Q: The target is an SCP domain-containing protein from Platyhelminthes, with this sequence: MPDLIWDINLAAKAQAWANRCPNGHDPDEARLTPPYKWVGQNWAVDADVAKAVRGWFDEYKNYDYQSNYCRAGMCGHYTQMVWATTTHLGCGVAACKYRGFDVANLVCNYGPGGNYEGKRPY

The starting nanobody, numbered sequentially along the chain, is: QVQLQESGGGLVQAGGSLRLSCAGSGRLSGYLAVAWFRQAPGKEREFVSSIFWNNGVTVYRDSVKGRFTIARDNAANAVYLQMNSLKPEDTAVYYCAALDRRSLDAYWGQGTQVTVSS

Structure prediction before any mutation:
Amino acid sequence: MPDLIWDINLAAKAQAWANRCPNGHDPDEARLTPPYKWVGQNWAVDADVAKAVRGWFDEYKNYDYQSNYCRAGMCGHYTQMVWATTTHLGCGVAACKYRGFDVANLVCNYGPGGNYEGKRPY
Amino acid sequence: QVQLQESGGGLVQAGGSLRLSCAGSGRLSGYLAVAWFRQAPGKEREFVSSIFWNNGVTVYRDSVKGRFTIARDNAANAVYLQMNSLKPEDTAVYYCAALDRRSLDAYWGQGTQVTVSS
């Protein structure tokens, strides 16, 4: 799979969301970024951002390609990371407090977004 | 992909200070983040601190906050970890890692030994 290209506009929207120290995704319409009709998003909080990203990718262990089925938990972070028609990403990060601990709030936006219901990522 | 080299480790008495450096063979400014990890013998590698290159955001493991400071230097193409008020439990091999902003893969250095004697 080709490497994604950094998109400063995707990153700016991701950074704006991260700065709010959120506990989840922004609304789909709030992250729309021309020229993309759809923007996907991965989100995590952790002091260790490398562990957070590994956790997104490690969802592949639960994903069955043949049936396009997630056997346990969730697979959507992984499937967005590898979505074949996604070409660009941009990420933002903020230092936040979560239950008294310092964490990174990491948001990555993907354009064109993936994870269309019923479609395989590749 | 970047090759990373840590330096600045050594033997120091408790309460002392060391400054670790992480130098990159390629531009670190192209990476999402550079982070320090450490591993003591027989223990799992643990996160110490990170700095995000574009906005300078830093995050610290709770046990080092207030004692350790991570900083970037774009001109030197390096990241530093200033370690003050060192304790014997800080003894470990310290690794730096760069997080690729495109693939989100981590690339690791070879490590530098820090030993804190009581």

A: All structures and outcomes here are computed predictions rather than measurements.

Q: What does Arg101→Phe do in the binder's CDR3?

A: It is predicted to diminish binding sharply. Arg101 lies against the target's Trp6, whereas the phenylalanine variant has no reliable pose. A rigid ring may fit poorly where a flexible, charged chain sits. The starting design remains the template, the best so far on which each edit is made.

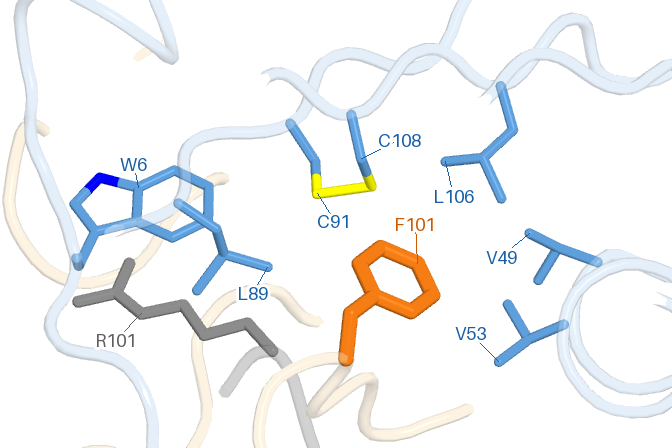
Arg101→Phe near the target's Trp6, Val53 and Leu89, with the old side chain gray, the new one orange and target residues blue. Here and below, any dashes link polar atoms that lie close in one sampled model; only those that persist from model to model count as bonds in the text.

Q: And Asn55→Arg, in CDR2?

A: Predicted binding is essentially unchanged. Asn55 hydrogen-bonds to the target's Gln15 and the backbone of Val93. With arginine, the nanobody docks differently, meeting the target's Lys51 and Arg54 and forming a salt bridge with Asp58. That trade brings no advantage, so asparagine stays.

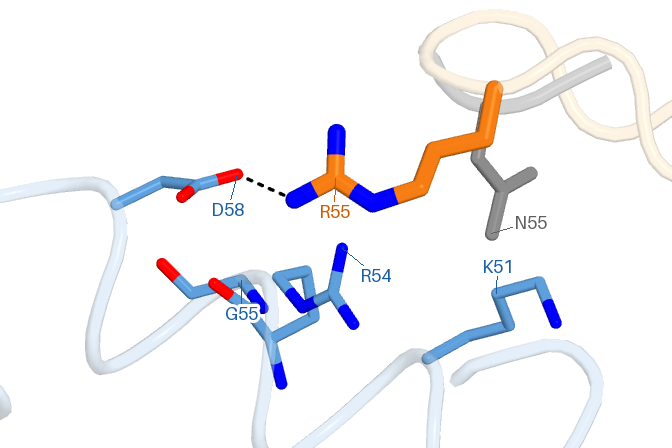
Asn55→Arg by the target's Lys51, Arg54 and Asp58, with the old binder overlaid on the new pose.

Q: How does Val59→Met fare, also in CDR2?

A: This edit is predicted to boost binding. Valine touches the target's Ala47, Val103 and Ala104. Methionine keeps the latter pair and reaches Ala95 in place of Ala47. Its longer, flexible chain probably spreads better over these nonpolar strand residues. Met59 joins the template.

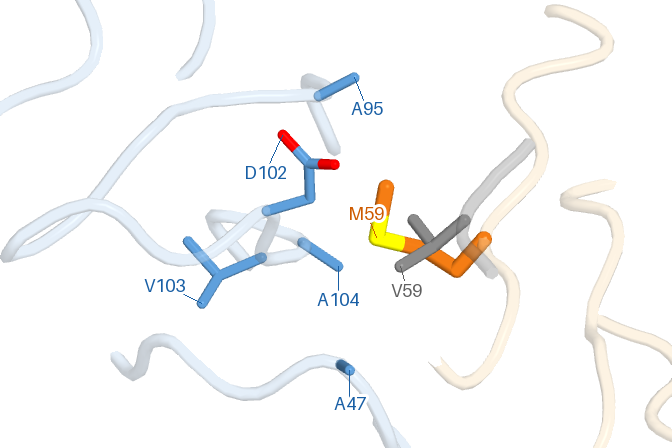
Val59→Met among the target's Ala47, Ala95, Val103 and Ala104.

Q: What about Leu104→Gly in CDR3?

A: It is predicted to diminish binding. Leucine rests on the target's helical Val53, Trp56 and Met81, while glycine only grazes Val53 and Arg54. The binder's Leu99 picks up the target's Ala50, but Met59 loses Ala95. Removing the side chain likely leaves a hydrophobic patch uncovered.

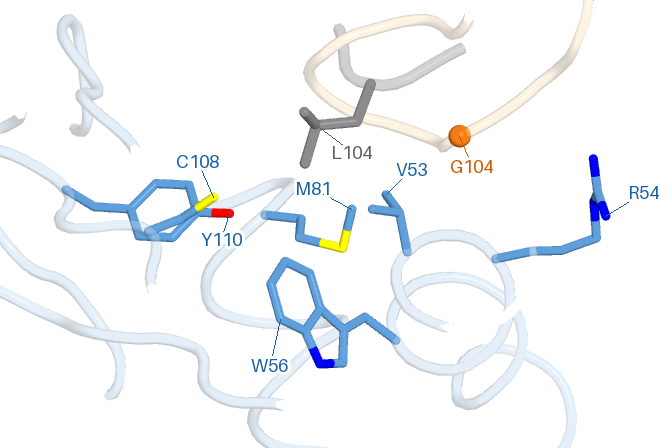
Leu104→Gly facing the target's Val53, Trp56 and Met81.

Q: What happens with Asn55→Leu?

A: The edit is predicted to diminish binding greatly, and no dependable pose emerges. Leucine is close to asparagine in size but cannot make its side-chain hydrogen bonds. Losing the links to the target's Gln15 and Val93 is a plausible cause.

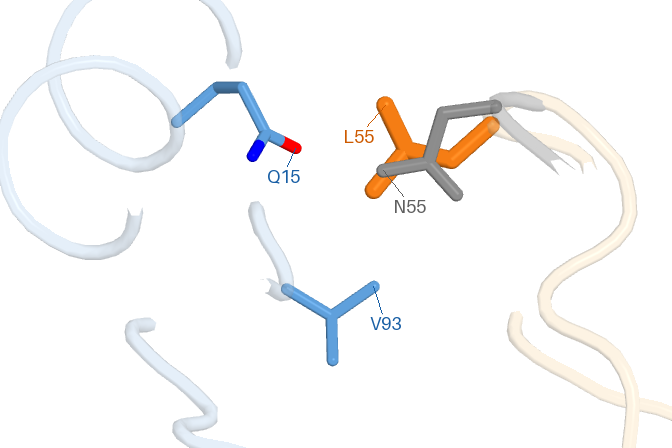
Asn55→Leu beside the target's Gln15 and Val93, with the variant overlaid on the earlier pose.

Q: And Leu104→Ile?

A: Isoleucine is predicted to diminish binding. It leaves the target's Val53, Trp56 and Met81 for Arg54 and Phe57. Elsewhere, the binder's Leu99 meets the target's Ala50, and Arg102 hydrogen-bonds to the backbone of the target's Pro2. Since these side chains are isomers, shape seems to matter: branching near the backbone may keep isoleucine out of leucine's site.

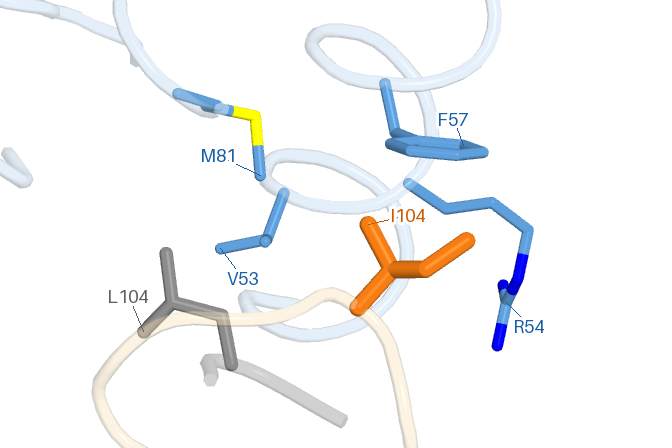
Leu104→Ile near the target's Val53, Arg54 and Phe57, with the old binder overlaid on the new pose.

Q: What comes of Ala33→Ile in CDR1?

A: It is predicted to diminish binding severely. Alanine only brushes the target's Val49, and with isoleucine the complex cannot be placed with confidence. There may be no room for a branched side chain, either against the target or within the nanobody.

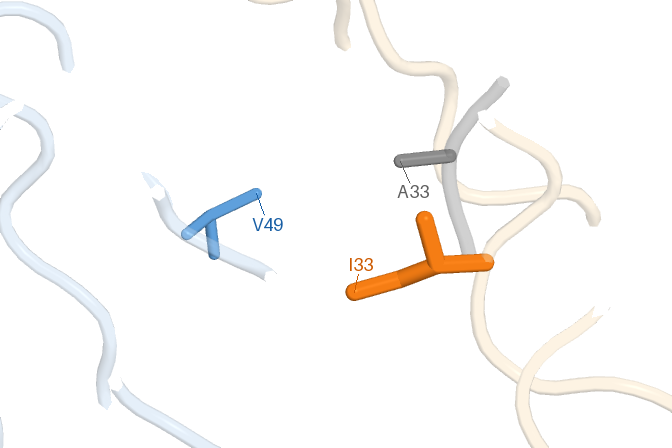
Ala33→Ile next to the target's Val49.

Q: How about Met59→Glu?

A: Predicted binding stays about level, but the pose changes. Methionine covers the target's Ala95, Val103 and Ala104, while glutamate finds no lasting partner. A charge would be expected to suit that nonpolar patch poorly, and the contacts do not explain the even result. The template keeps Met59.

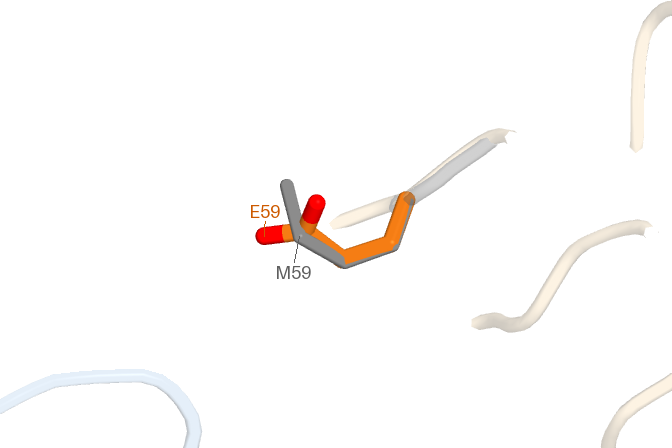
Met59→Glu with the old binder overlaid on the new pose, where no target residue is near enough to draw.

Q: What does Phe52→Tyr do in CDR2?

A: This edit is predicted to diminish binding by a wide margin. Phenylalanine nestles against the target's Val49, Val93 and Ala104, but the tyrosine variant has no trustworthy pose. The added hydroxyl may be crowded, or buried without a hydrogen-bond partner.

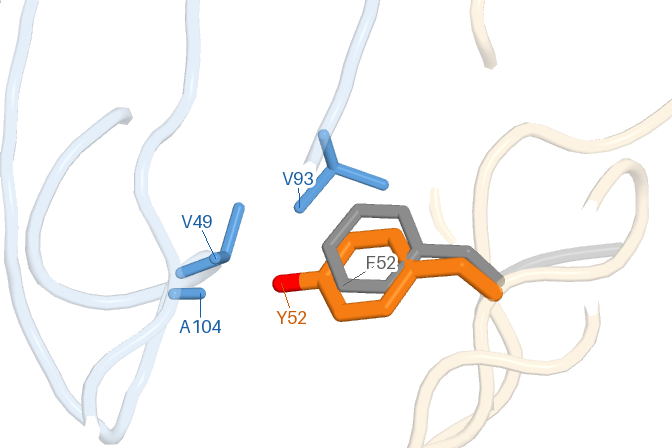
Phe52→Tyr among the target's Val49, Val93 and Ala104.

Q: And Asn55→Trp?

A: Tryptophan is predicted to diminish binding. It still hydrogen-bonds to the target's Gln15, but merely leans on Val93 instead of bonding to its backbone. The binder's Arg102 also loses the target's Leu4. In this pose, a small amide appears better able to satisfy both polar partners.

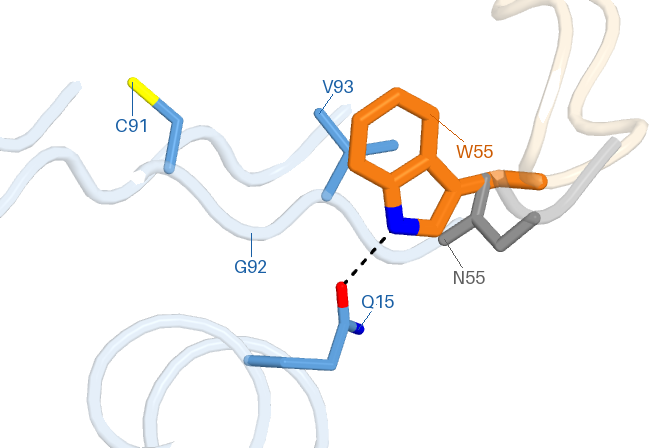
Asn55→Trp beside the target's Gln15 and Val93.

Q: What about Phe52→Val?

A: It is predicted to diminish binding steeply, leaving the pose uncertain. Valine is probably too short to bridge the target's Val49, Val93 and Ala104 as the ring does. Together with tyrosine, this suggests a site particular about both size and polarity.

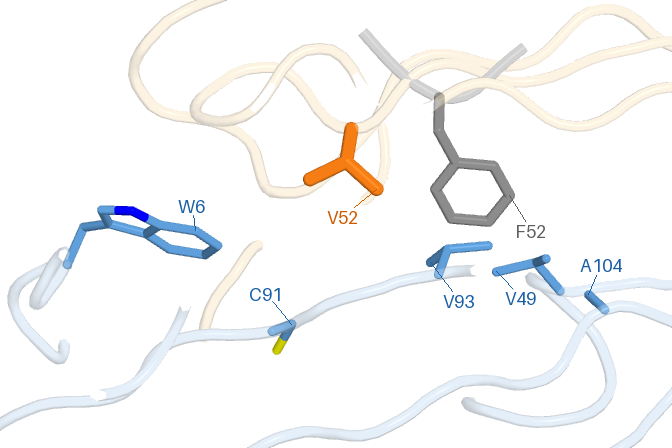
Phe52→Val facing the target's Val49, Val93 and Ala104.

Q: How does Arg101→Thr turn out?

A: The shorter side chain is predicted to diminish binding. Threonine touches the target's Val53 rather than Trp6. The binder's Leu104 slips from the target's Trp56 toward Phe57, and Leu99 gains Ala50. Arginine's contact with Trp6 may help hold CDR3 in position.

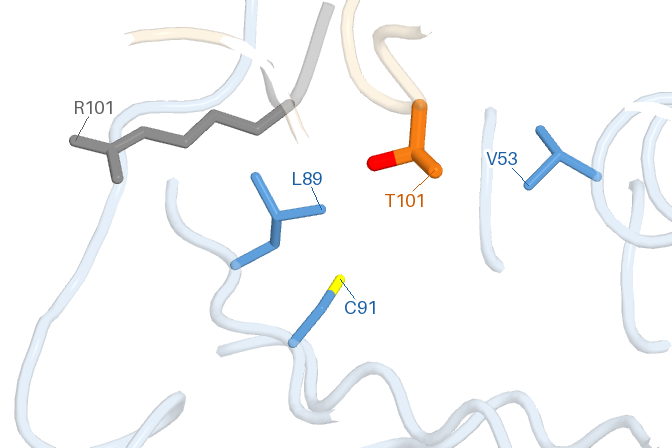
Arg101→Thr near the target's Val53, Leu89 and Cys91, with the old binder overlaid on the new pose.

Q: And Val57→Leu in CDR2?

A: It is predicted to diminish binding. Valine touches the target's Ala95, and leucine extends along Val93 and Ala94 too. However, the binder's Met59 exchanges Ala95 for the target's Asp102, and Leu104 loses the target's Met81. The extra bulk seems to cost its neighbors more than it contributes.

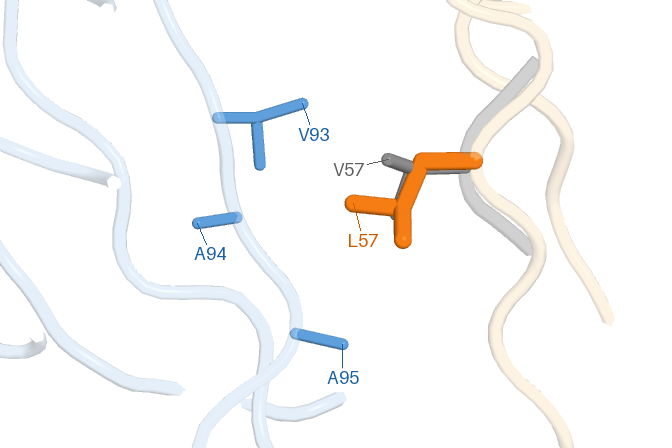
Val57→Leu along the target's Val93, Ala94 and Ala95.

Q: What does Arg101→Leu do?

A: This variant is predicted to diminish binding. Leucine gives up the target's Trp6 for Val53 and Cys91, while the binder's Leu104 leaves Val53 and Trp56 for Phe57. Added contacts from Met59 to the target's Asp102 and from Leu99 to Ala50 do not compensate. As with threonine, the new residue may displace Leu104 from its patch.

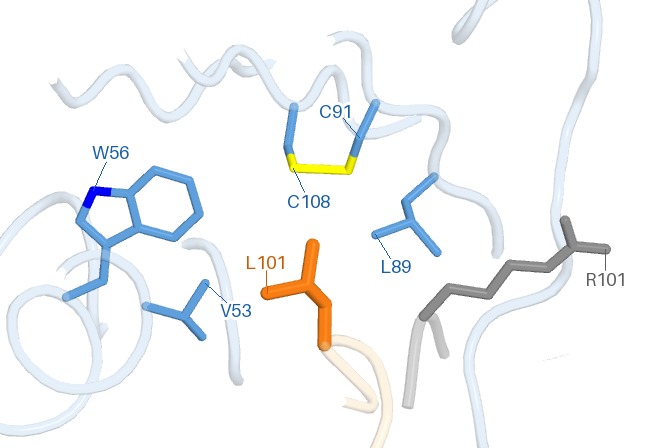
Arg101→Leu near the target's Val53, Trp56 and Cys91, with the old binder overlaid on the new pose.

Q: How about Arg102→Val, next along CDR3?

A: Valine is predicted to boost binding. Arginine lies against the target's Asp3 and Leu4, and forms a salt bridge with Asp3 in the starting design. Valine keeps Leu4 and adds Trp6 and Leu89, so this spot appears to reward compact hydrophobic packing over charge. The gain comes even though the binder's Asn55 loses its bond to Gln15 and Leu104 loses Met81. Val102 enters the template.

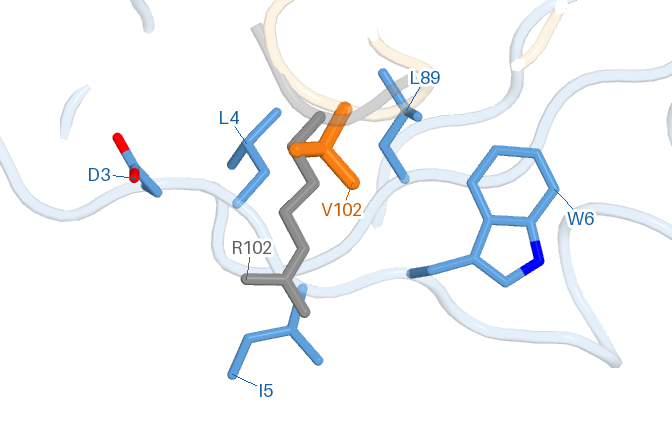
Arg102→Val among the target's Asp3, Leu4, Trp6 and Leu89.

Q: And Ser103→Pro, also in CDR3?

A: Proline is predicted to diminish binding substantially. Serine has no stable contact with the target, and proline just skims Asp3. The binder's Leu99 gains the target's Val49 and Leu104 gains Cys91, so lost contacts are not the explanation. Proline may strain the loop's backbone between the hydrophobic residues on either side.

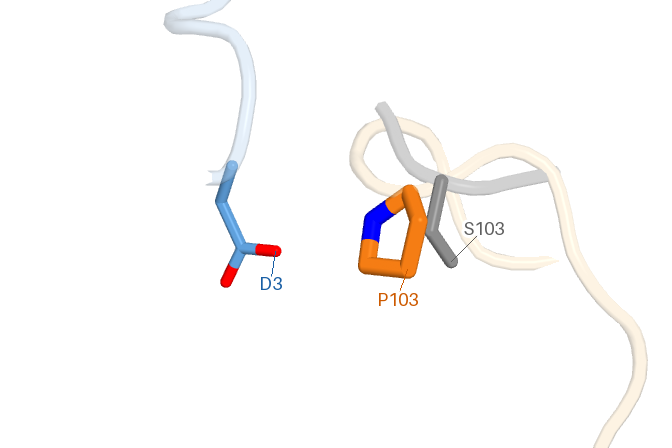
Ser103→Pro beside the target's Asp3.

Q: What happens with Leu104→Asn?

A: It is predicted to diminish binding drastically. Leucine sits on the target's Val53 and Trp56, whereas the asparagine variant settles into no convincing pose. A polar amide would likely shed water here without finding hydrogen bonds in return.

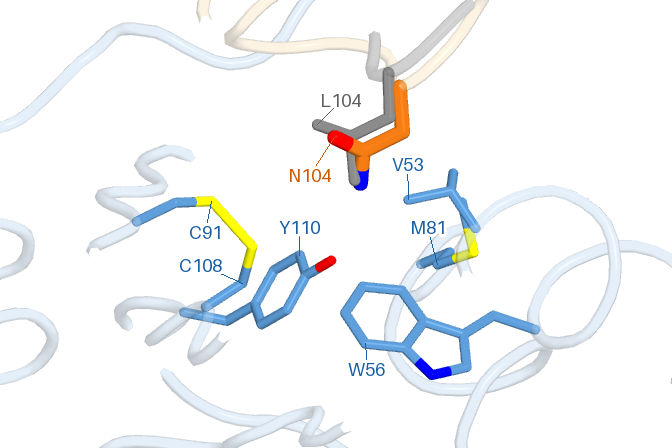
Leu104→Asn near the target's Val53, Trp56 and Met81, with the variant overlaid on the earlier pose.

Q: And Leu104→Phe?

A: The ring is predicted to boost binding. It retains the target's Val53 and Trp56 and also reaches Met81, Cys91 and Cys108, while the binder's Asn55 regains its bond to Gln15. A broad nonpolar side chain apparently fills this hollow between helices and strands better than leucine, and glycine, isoleucine and asparagine may lack the size, shape or chemistry. Phe104 is carried forward.

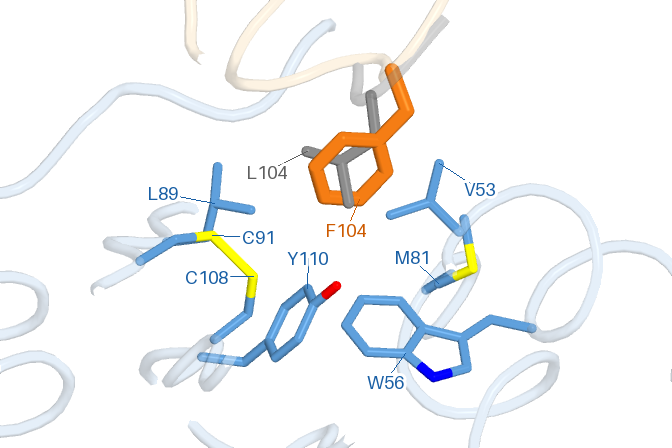
Leu104→Phe among the target's Val53, Trp56, Met81, Cys91 and Cys108.

Q: What does Leu32→Tyr do in CDR1?

A: It is predicted to diminish binding. Leucine lightly touches the target's Val49, Cys91 and Leu106, while tyrosine presses on Trp6, Cys91, Val93 and Leu106. But the binder's Val102 loses Trp6, and Phe104 trades Trp56 and Met81 for Val49 and Leu106. Tyrosine seems to compete with CDR3 for space, so Leu32 stays.

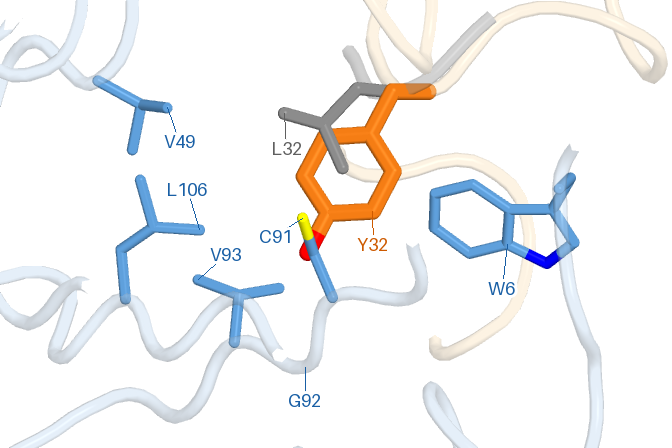
Leu32→Tyr among the target's Trp6, Cys91, Val93 and Leu106.

Q: Which design is best overall?

A: The one carrying Val59→Met/Arg102→Val/Leu104→Phe. It is predicted to boost binding greatly over the start, with a confidently modelled interface. Its sequence is: QVQLQESGGGLVQAGGSLRLSCAGSGRLSGYLAVAWFRQAPGKEREFVSSIFWNNGVTMYRDSVKGRFTIARDNAANAVYLQMNSLKPEDTAVYYCAALDRVSFDAYWGQGTQVTVSS

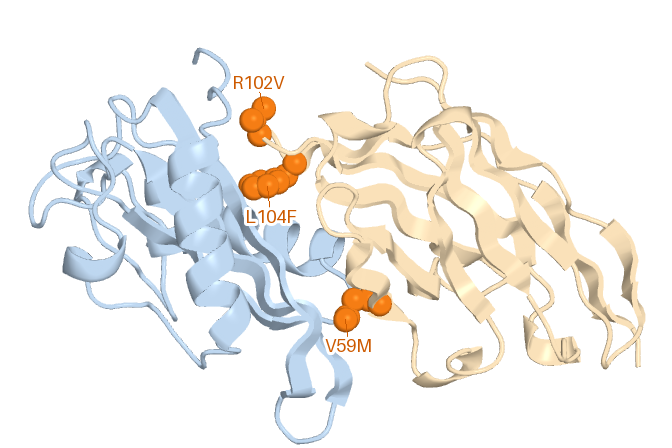
The whole final complex, with the target pale blue, the binder pale orange and side chains that differ from the start as orange spheres.

Q: What does this target want from a binder?

A: The predictions favor hydrophobic side chains shaped to particular sites. In CDR3, that means an aromatic ring at 104 against the target's Val53, Trp56 and Met81, and a compact nonpolar residue at 102 against Leu4, Trp6 and Leu89. Position 101 does best as arginine, lying on the target's Trp6.

In CDR2, they favor Phe52 between the target's Val49, Val93 and Ala104, a small Val57 by Ala95, and a flexible Met59 across Ala95, Val103 and Ala104. Asn55 supplies hydrogen bonds to the target's Gln15 and the Val93 backbone. The framework also takes part, though no edit tests it: Phe37 and Phe47 meet the target's Asp48, and Lys65 pairs with its Asp102.

The predictions argue against extra bulk at binder positions 32, 33 and 57, replacing Phe52 or Arg101, hydrophobic residues at 55, proline at 103, and tiny, polar or beta-branched residues at 104. New contacts tend not to help when they pull neighboring side chains off their own sites.